User: The target is diphthamide biosynthesis protein 3: MSVFHDEVEIEDFEYDEETETYSYPCPCGDRFLITREDLENGEDVATCPSCSLIVRVIYDQEQFVCGEVVSAPTSKELVKC
The starting nanobody, numbered sequentially, is: QVQLQESGGGLVQPGGSLRLSCAASGRISDIRYTSWFRQAPGKEREFVAVAYSKYGREFYADSVQGRFTVSRDDAKNTVYLQMNSLKPEDTAVYYCAILGRDEHHRLEWYWGQGTQVTVSS

Structure prediction before any mutation:
Amino acid sequence: MSVFHDEVEIEDFEYDEETETYSYPCPCGDRFLITREDLENGEDVATCPSCSLIVRVIYDQEQFVCGEVVSAPTSKELVKC
Amino acid sequence: QVQLQESGGGLVQPGGSLRLSCAASGRISDIRYTSWFRQAPGKEREFVAVAYSKYGREFYADSVQGRFTVSRDDAKNTVYLQMNSLKPEDTAVYYCAILGRDEHHRLEWYWGQGTQVTVSS
């Protein structure tokens, strides 16, 4: 088996506001990546661009996934992100 | 301020064994990985082995699986790489690396200076 599988809290990732990407060091010397958009879509797997290793990202999905999207004209609730 | 020092490299015949050591000094906290890398002349540095600080897990590059063993002596704050059944293609400078946090609280890699391993008849 050549794939590392670990679980890492999102708080341990470094966040780049310009690219909106979270990163975490990979044993191979590169970094695992997952974007804010990925997290908002419910993804929880960060991947390394240089190797096949993956890590599971532990995070509170409610902070990244908007609730139901309900829009005017008849909506009485707004979804906050 | 964090310093890593490798030792144990040298010249060995094919089929032989060496044990590399990596001693860490300075303040490193929250150690996540303790790894070995190597770089042969004219080639890019490549991963060899890693020991995770959690769960006692270890992973090896395919080229060394079954021949190399990484271990840690916490009492001495020292990491070892036992290399058995050495082959000429294992010839390289071997680097110890630790992923952890220093006084600035950022996760960063700390590298040693490297130790030469030469396998030739």

Expert: All structures and effects here come from computational predictions of the interface, not from measurements.

User: Would you expect Tyr55 to Leu to destabilise the complex?

Expert: No, it is likely stabilised, and this mutant becomes the working design. In CDR2, tyrosine only grazes the target's Asp6, whereas leucine settles against it, perhaps because the smaller side chain fits more closely. The binder's Tyr52 also gains contact with target His5, while its Arg57 trades a hydrogen bond to the His5 backbone for one to the Phe4 backbone.

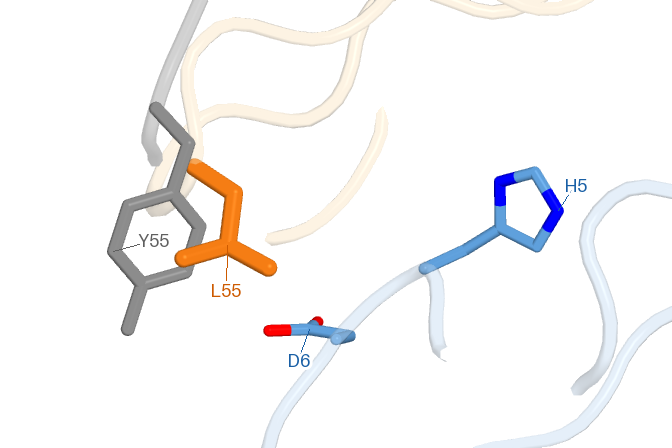
Tyr55 to Leu beside target His5 and Asp6, with the old side chain gray, the new one orange and target residues blue. Dashes in these pictures mark polar contacts in a single prediction; only those that persist from model to model count as bonds in the text.

User: Imagine the working design with Arg32 to Phe and Arg57 to Phe. How would affinity compare?

Expert: It is predicted to be lower, with no reliable binding pose. Arg32 in CDR1 normally forms a salt bridge with target Asp12 and a hydrogen bond to Tyr24. Phenylalanine can supply neither these nor Arg57's backbone bond, so either replacement could be responsible.

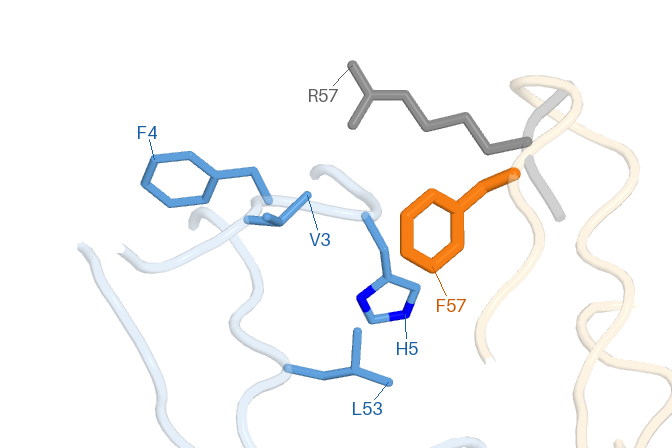
Arg57 to Phe, with target Val3, Phe4, His5 and Leu53.

User: Briefly, Leu99 to His and binding?

Expert: It is predicted to impair it severely. Leu99 in CDR3 rests on the target's Pro25. A polar ring may suit that spot poorly in this design, but no dependable pose emerges to show why.

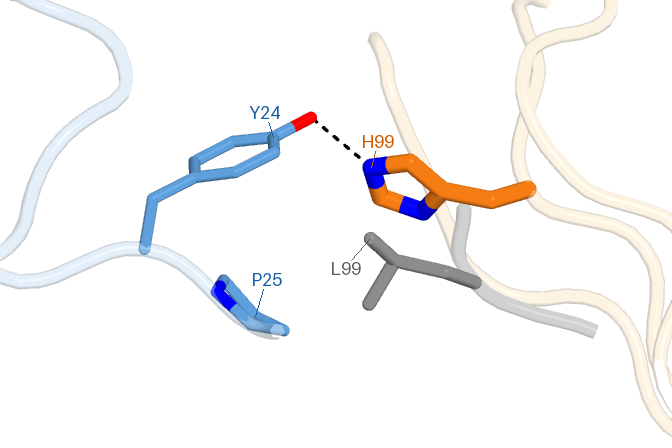
Leu99 to His near target Tyr24 and Pro25.

User: Assume Tyr33 to Trp and Arg57 to Ser. Is binding predicted to drop?

Expert: Yes, it is. Tyr33 in CDR1 lies along target Pro25, Cys26 and Pro27 and hydrogen-bonds to the Pro25 backbone. Tryptophan keeps both prolines but loses Cys26 and the bond, while Ser57 bonds to the target backbone at His5 instead of Phe4. The missing hydroxyl is a plausible cause, though not an isolated one.

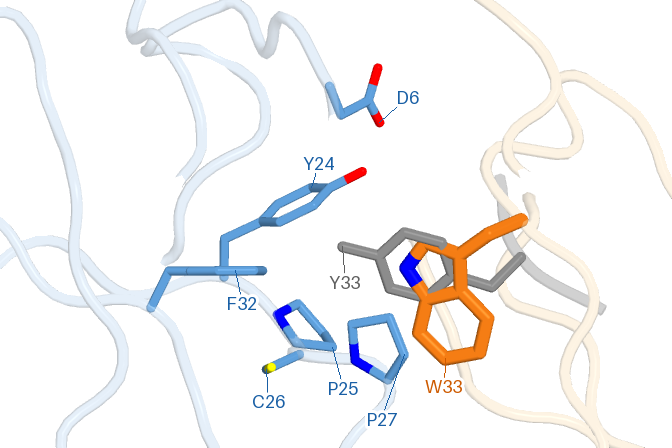
Tyr33 to Trp, with target Pro25, Cys26 and Pro27.

User: Rate Ser35 to Arg as positive, negative or null for affinity.

Expert: Strongly negative, most likely. This small CDR1 residue just brushes target Pro27. With arginine there is no credible pose, which suggests too little room for a long, charged side chain.

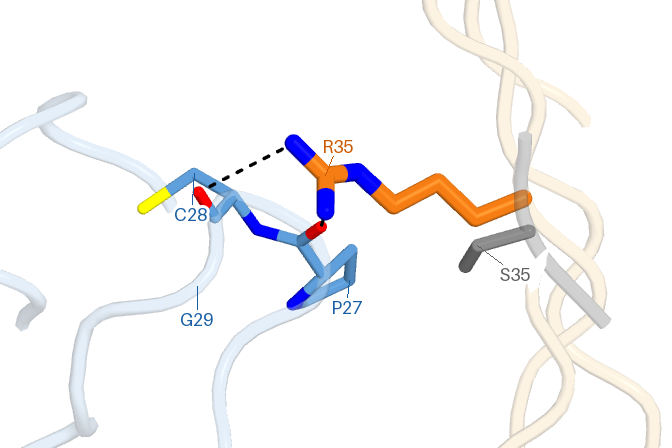
Ser35 to Arg beside target Pro27, Cys28 and Gly29.

User: Would Arg57 to Ser with Leu107 to His destabilise the complex?

Expert: No, stability likely stays about the same, and the working design stands. In CDR3, His107 keeps leucine's contact with target Tyr24, adds a hydrogen bond to it and reaches Asp12. Ser57 bonds to target His5 instead of Phe4. The binder's Arg32 gives up its Tyr24 bond but gains a salt bridge to Asp6 and a bond to the Glu7 backbone. Gains and losses seem to cancel.

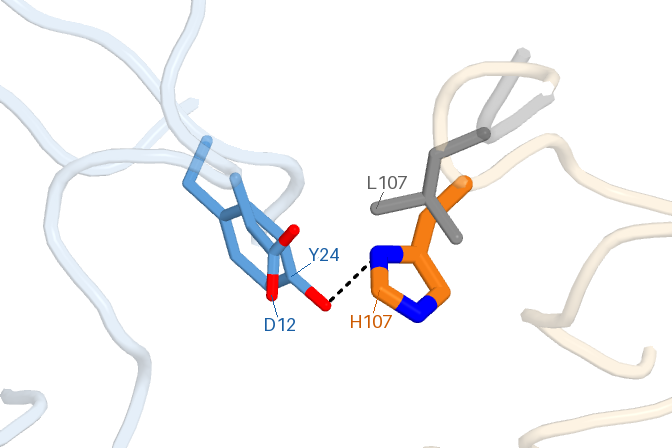
Leu107 to His, with target Asp12 and Tyr24.

User: How would a mutant with Tyr33 to Trp and Leu99 to Trp compare?

Expert: Its predicted affinity is lower, and its placement uncertain. Both original residues touch target Pro25, so two bulky indole rings might crowd the same patch.

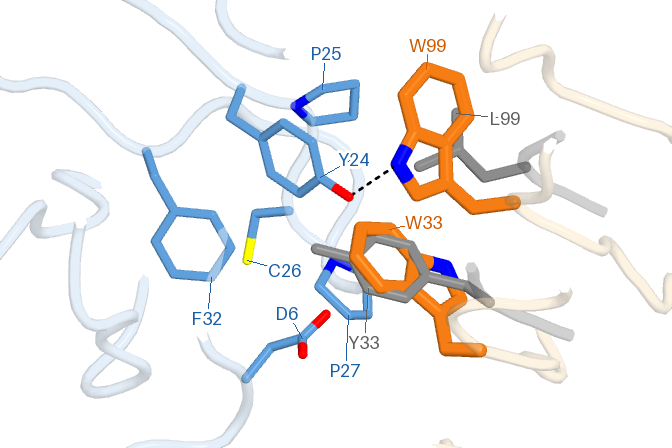
Tyr33 to Trp and Leu99 to Trp around target Tyr24, Pro25 and Pro27.

User: What do Arg32 to Phe and Leu107 to Trp do to binding?

Expert: They likely impair it, and no trustworthy pose is found. Both original residues contact target Tyr24, and Phe32 cannot pair with Asp12. Both mutants lacking Arg32 fare worse, hinting that its charge matters, but each carries a second replacement.

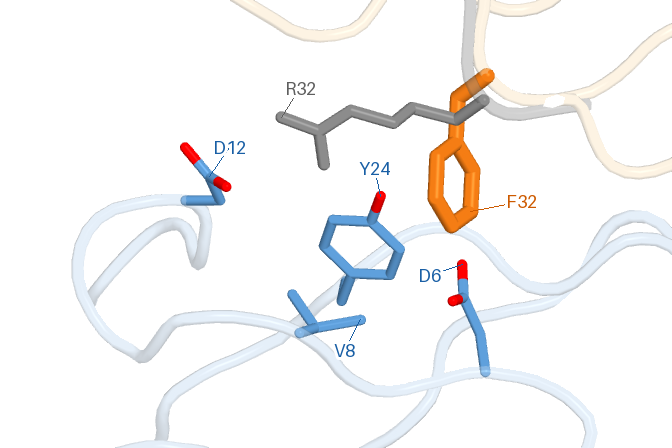
Arg32 to Phe, with target Asp6, Val8, Asp12 and Tyr24.

User: Suppose Tyr52 to Asp and Leu55 to Ile. Does predicted binding fall?

Expert: Yes, sharply, leaving no convincing pose. Tyr52 in CDR2 spans target His5, Asp6 and Pro27. Aspartate removes that ring and could repel Asp6, while isoleucine reshapes the neighbouring contact with the same residue. Their shares can't be separated here.

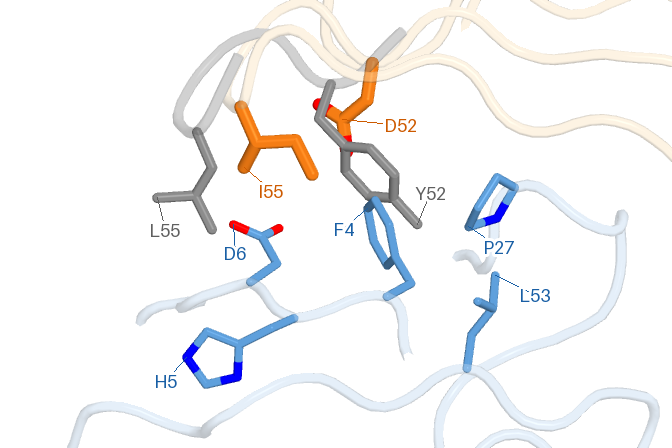
Tyr52 to Asp and Leu55 to Ile near target His5, Asp6 and Pro27.

User: How would you rate Tyr33 to Trp with Tyr52 to Phe for affinity?

Expert: Negative, most likely. Trp33 leaves target Pro25 and Cys26, bonds to Asp6 and touches Tyr24, Pro27, Phe32 and Val55. The binder's Phe52 loses Pro27, and its framework residues Phe37 and Phe47 lose Cys28. CDR2 gains backbone bonds to target Asp6, but these apparently don't compensate for the shifted grip.

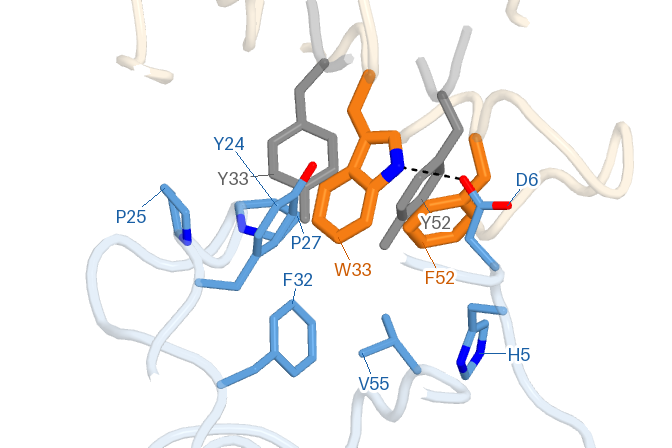
Tyr33 to Trp and Tyr52 to Phe, with target His5, Asp6, Tyr24 and Pro27.

User: Would you expect Tyr33 to Trp with Leu55 to Gly to destabilise the complex?

Expert: Yes, probably by a lot, and the pose is unresolved. Glycine has no side chain to lay against target Asp6 and may loosen CDR2, while tryptophan lacks the hydroxyl suited to the target's Pro25 backbone.

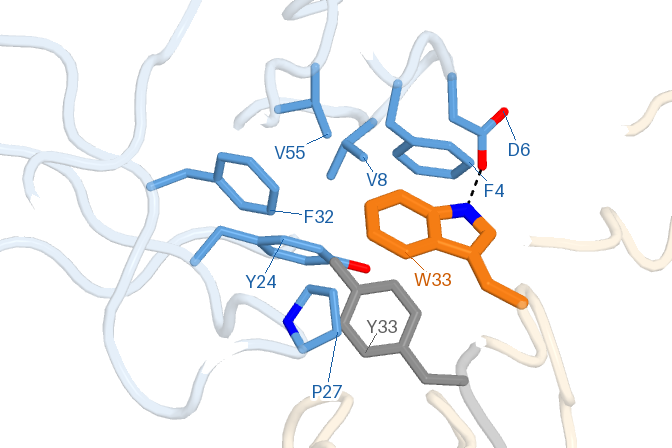
Tyr33 to Trp, with target Asp6, Tyr24 and Pro27.

User: Picture the working design with Tyr52 to Phe and Arg57 to Lys. How does affinity compare?

Expert: It is predicted to be higher, so this becomes the working design. Phe52 keeps target His5, Asp6 and Pro27 and adds Leu53, a hydrophobic neighbour that may prefer a ring without a hydroxyl. Lys57 bonds to the target backbone at both Ser2 and Phe4 and leans on His5. Binder residues Lys54 and Leu55 reach Glu7, and Leu55 also meets Phe4, although Phe37 loses Cys28 and Phe59 loses His5. The credit belongs to the pair.

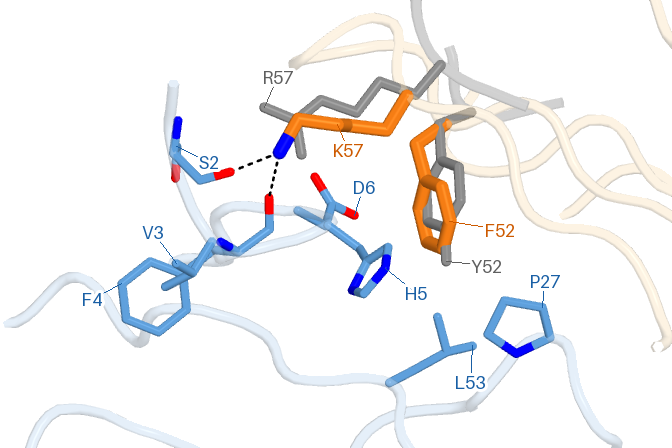
Tyr52 to Phe and Arg57 to Lys, with target Ser2, Phe4, His5, Pro27 and Leu53.

User: In brief, Lys54 to Arg with Trp109 to Phe, and binding?

Expert: They are predicted to improve it, and both join the working design. In CDR2, lysine merely touches target Glu7, whereas arginine bonds to its backbone and forms a salt bridge with Glu9, a good match for this acidic strand. In CDR3, Phe109 gives up tryptophan's contact with target Pro27. Binder Phe37 regains Cys28 and Leu99 gains Tyr24, while Tyr33 lies less closely on Pro25 and Leu107 leaves Tyr24. Arginine looks the likelier contributor, but isn't tested alone.

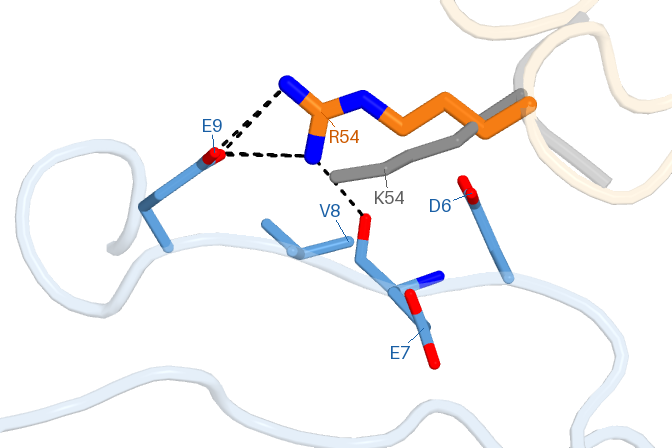
Lys54 to Arg beside target Glu7 and Glu9.

User: With Thr34 to Asp and Leu99 to His, is binding predicted to drop?

Expert: No, it should stay about level, and neither is kept. Position 34 in CDR1 has no lasting target contact either way, and His99 retains target Tyr24 and Pro25. Binder Phe109 gains Pro25, while Arg32 loses its Tyr24 bond. Histidine's earlier penalty thus seems to depend on context, whether Asp34 or the intervening replacements.

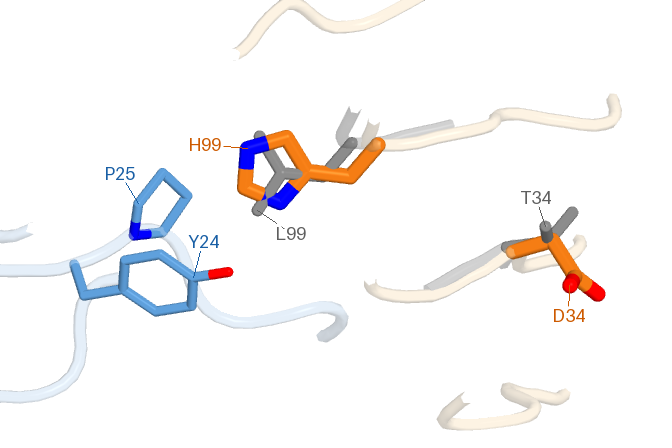
Leu99 to His and Thr34 to Asp, with target Tyr24 and Pro25.

User: Is Tyr33 to Phe with Leu55 to His positive, negative or null for affinity?

Expert: Very negative, most likely. Phe33 covers target Pro25 through Pro27 but cannot hydrogen-bond to the backbone. His55 keeps target Asp6 and Glu7 but loses Phe4, and binder Lys57 loses its Ser2 bond. New contacts from binder Ser35 to the Pro27 backbone and Phe37 to Gly29 apparently fall well short of compensating.

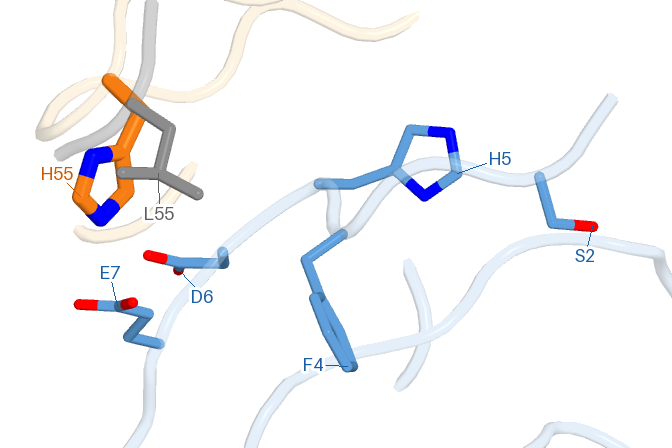
Leu55 to His, with target Phe4, Asp6 and Glu7.

User: Would Ile31 to Asp with Lys57 to Ser destabilise the complex?

Expert: Yes, it likely would. Position 31 in CDR1 stays clear of the target, though Asp31 adds negative charge against an acidic partner. Ser57 touches target His5 and bonds to its backbone, but seems too short to hold Ser2 and Phe4 as lysine does. Binder Phe109 picks up Pro25 without rescuing the mutant.

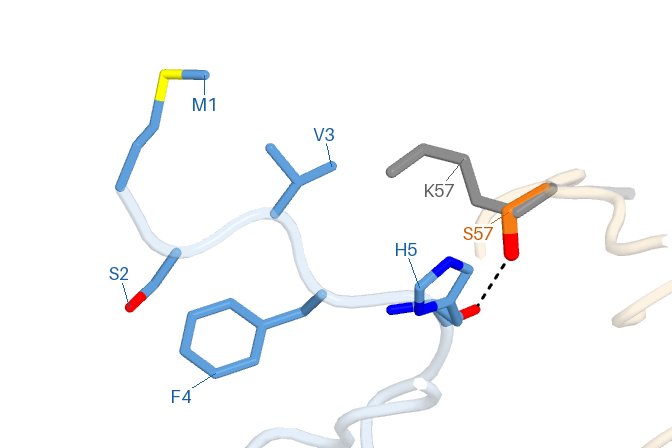
Lys57 to Ser near target Ser2, Phe4 and His5.

User: Imagine Phe52 to Trp and Leu99 to Ile. Where would affinity stand?

Expert: Far lower, by prediction, with no well-defined pose. Phe52 sits among target His5, Asp6, Pro27 and Leu53, where tryptophan may be too large. Isoleucine's different branching could also disturb the fit against target Tyr24 and Pro25.

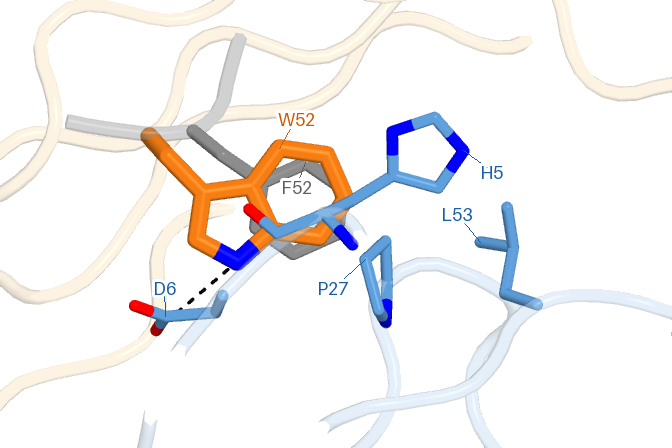
Phe52 to Trp, with target His5, Asp6, Pro27 and Leu53.

User: Briefly, Leu55 to Ile and binding?

Expert: It is expected to impair it. Isoleucine keeps target Phe4, Asp6 and Glu7 and even adds His5, so the contacts don't explain the loss. Branching nearer the backbone may suit this loop less well.

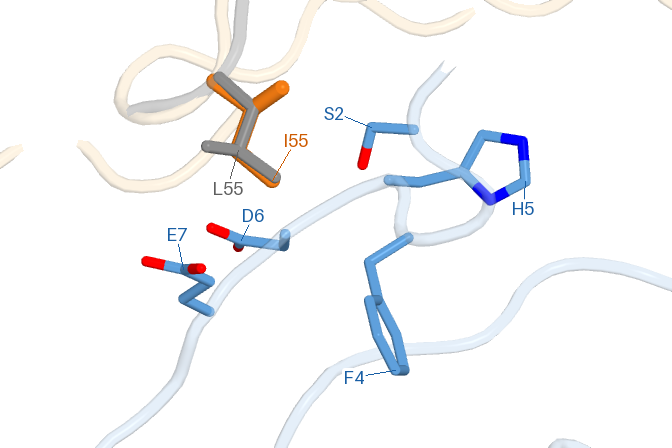
Leu55 to Ile, with target Phe4, His5, Asp6 and Glu7.

User: Which design is best overall, and what does this target want?

Expert: The best carries Tyr52 to Phe, Lys54 to Arg, Tyr55 to Leu, Arg57 to Lys and Trp109 to Phe. It has a confidently modelled interface and is predicted to bind far better than the start.

Its sequence is: QVQLQESGGGLVQPGGSLRLSCAASGRISDIRYTSWFRQAPGKEREFVAVAFSRLGKEFYADSVQGRFTVSRDDAKNTVYLQMNSLKPEDTAVYYCAILGRDEHHRLEFYWGQGTQVTVSS

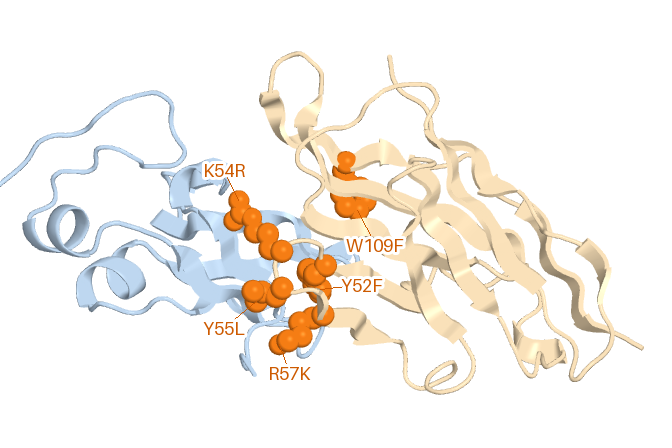
The final complex, with the target pale blue, the binder pale orange and the replaced side chains as orange spheres.

The predictions favor aromatic and hydrophobic cover for the target's Tyr24 to Cys28 stretch, supplied by binder Tyr33, Phe37, Phe47, Val50, Phe52 and Leu99, with Tyr33 also bonding to the Pro25 backbone. Along the target's N-terminal segment, they favor a phenyl ring at binder position 52, leucine at 55 and a long hydrogen-bond donor, lysine, at 57. The acidic residues call for positive partners: binder Arg54 for Glu9, and Arg32 and Arg101 for Asp12.

They disfavor arginine at binder position 35, isoleucine at 55 and, depending on context, histidine at 99. On the weaker evidence of paired replacements, also avoid losing Arg32 or Tyr33, putting tryptophan or aspartate at 52, and putting glycine or histidine at 55. Extra contacts alone do not guarantee better predicted binding.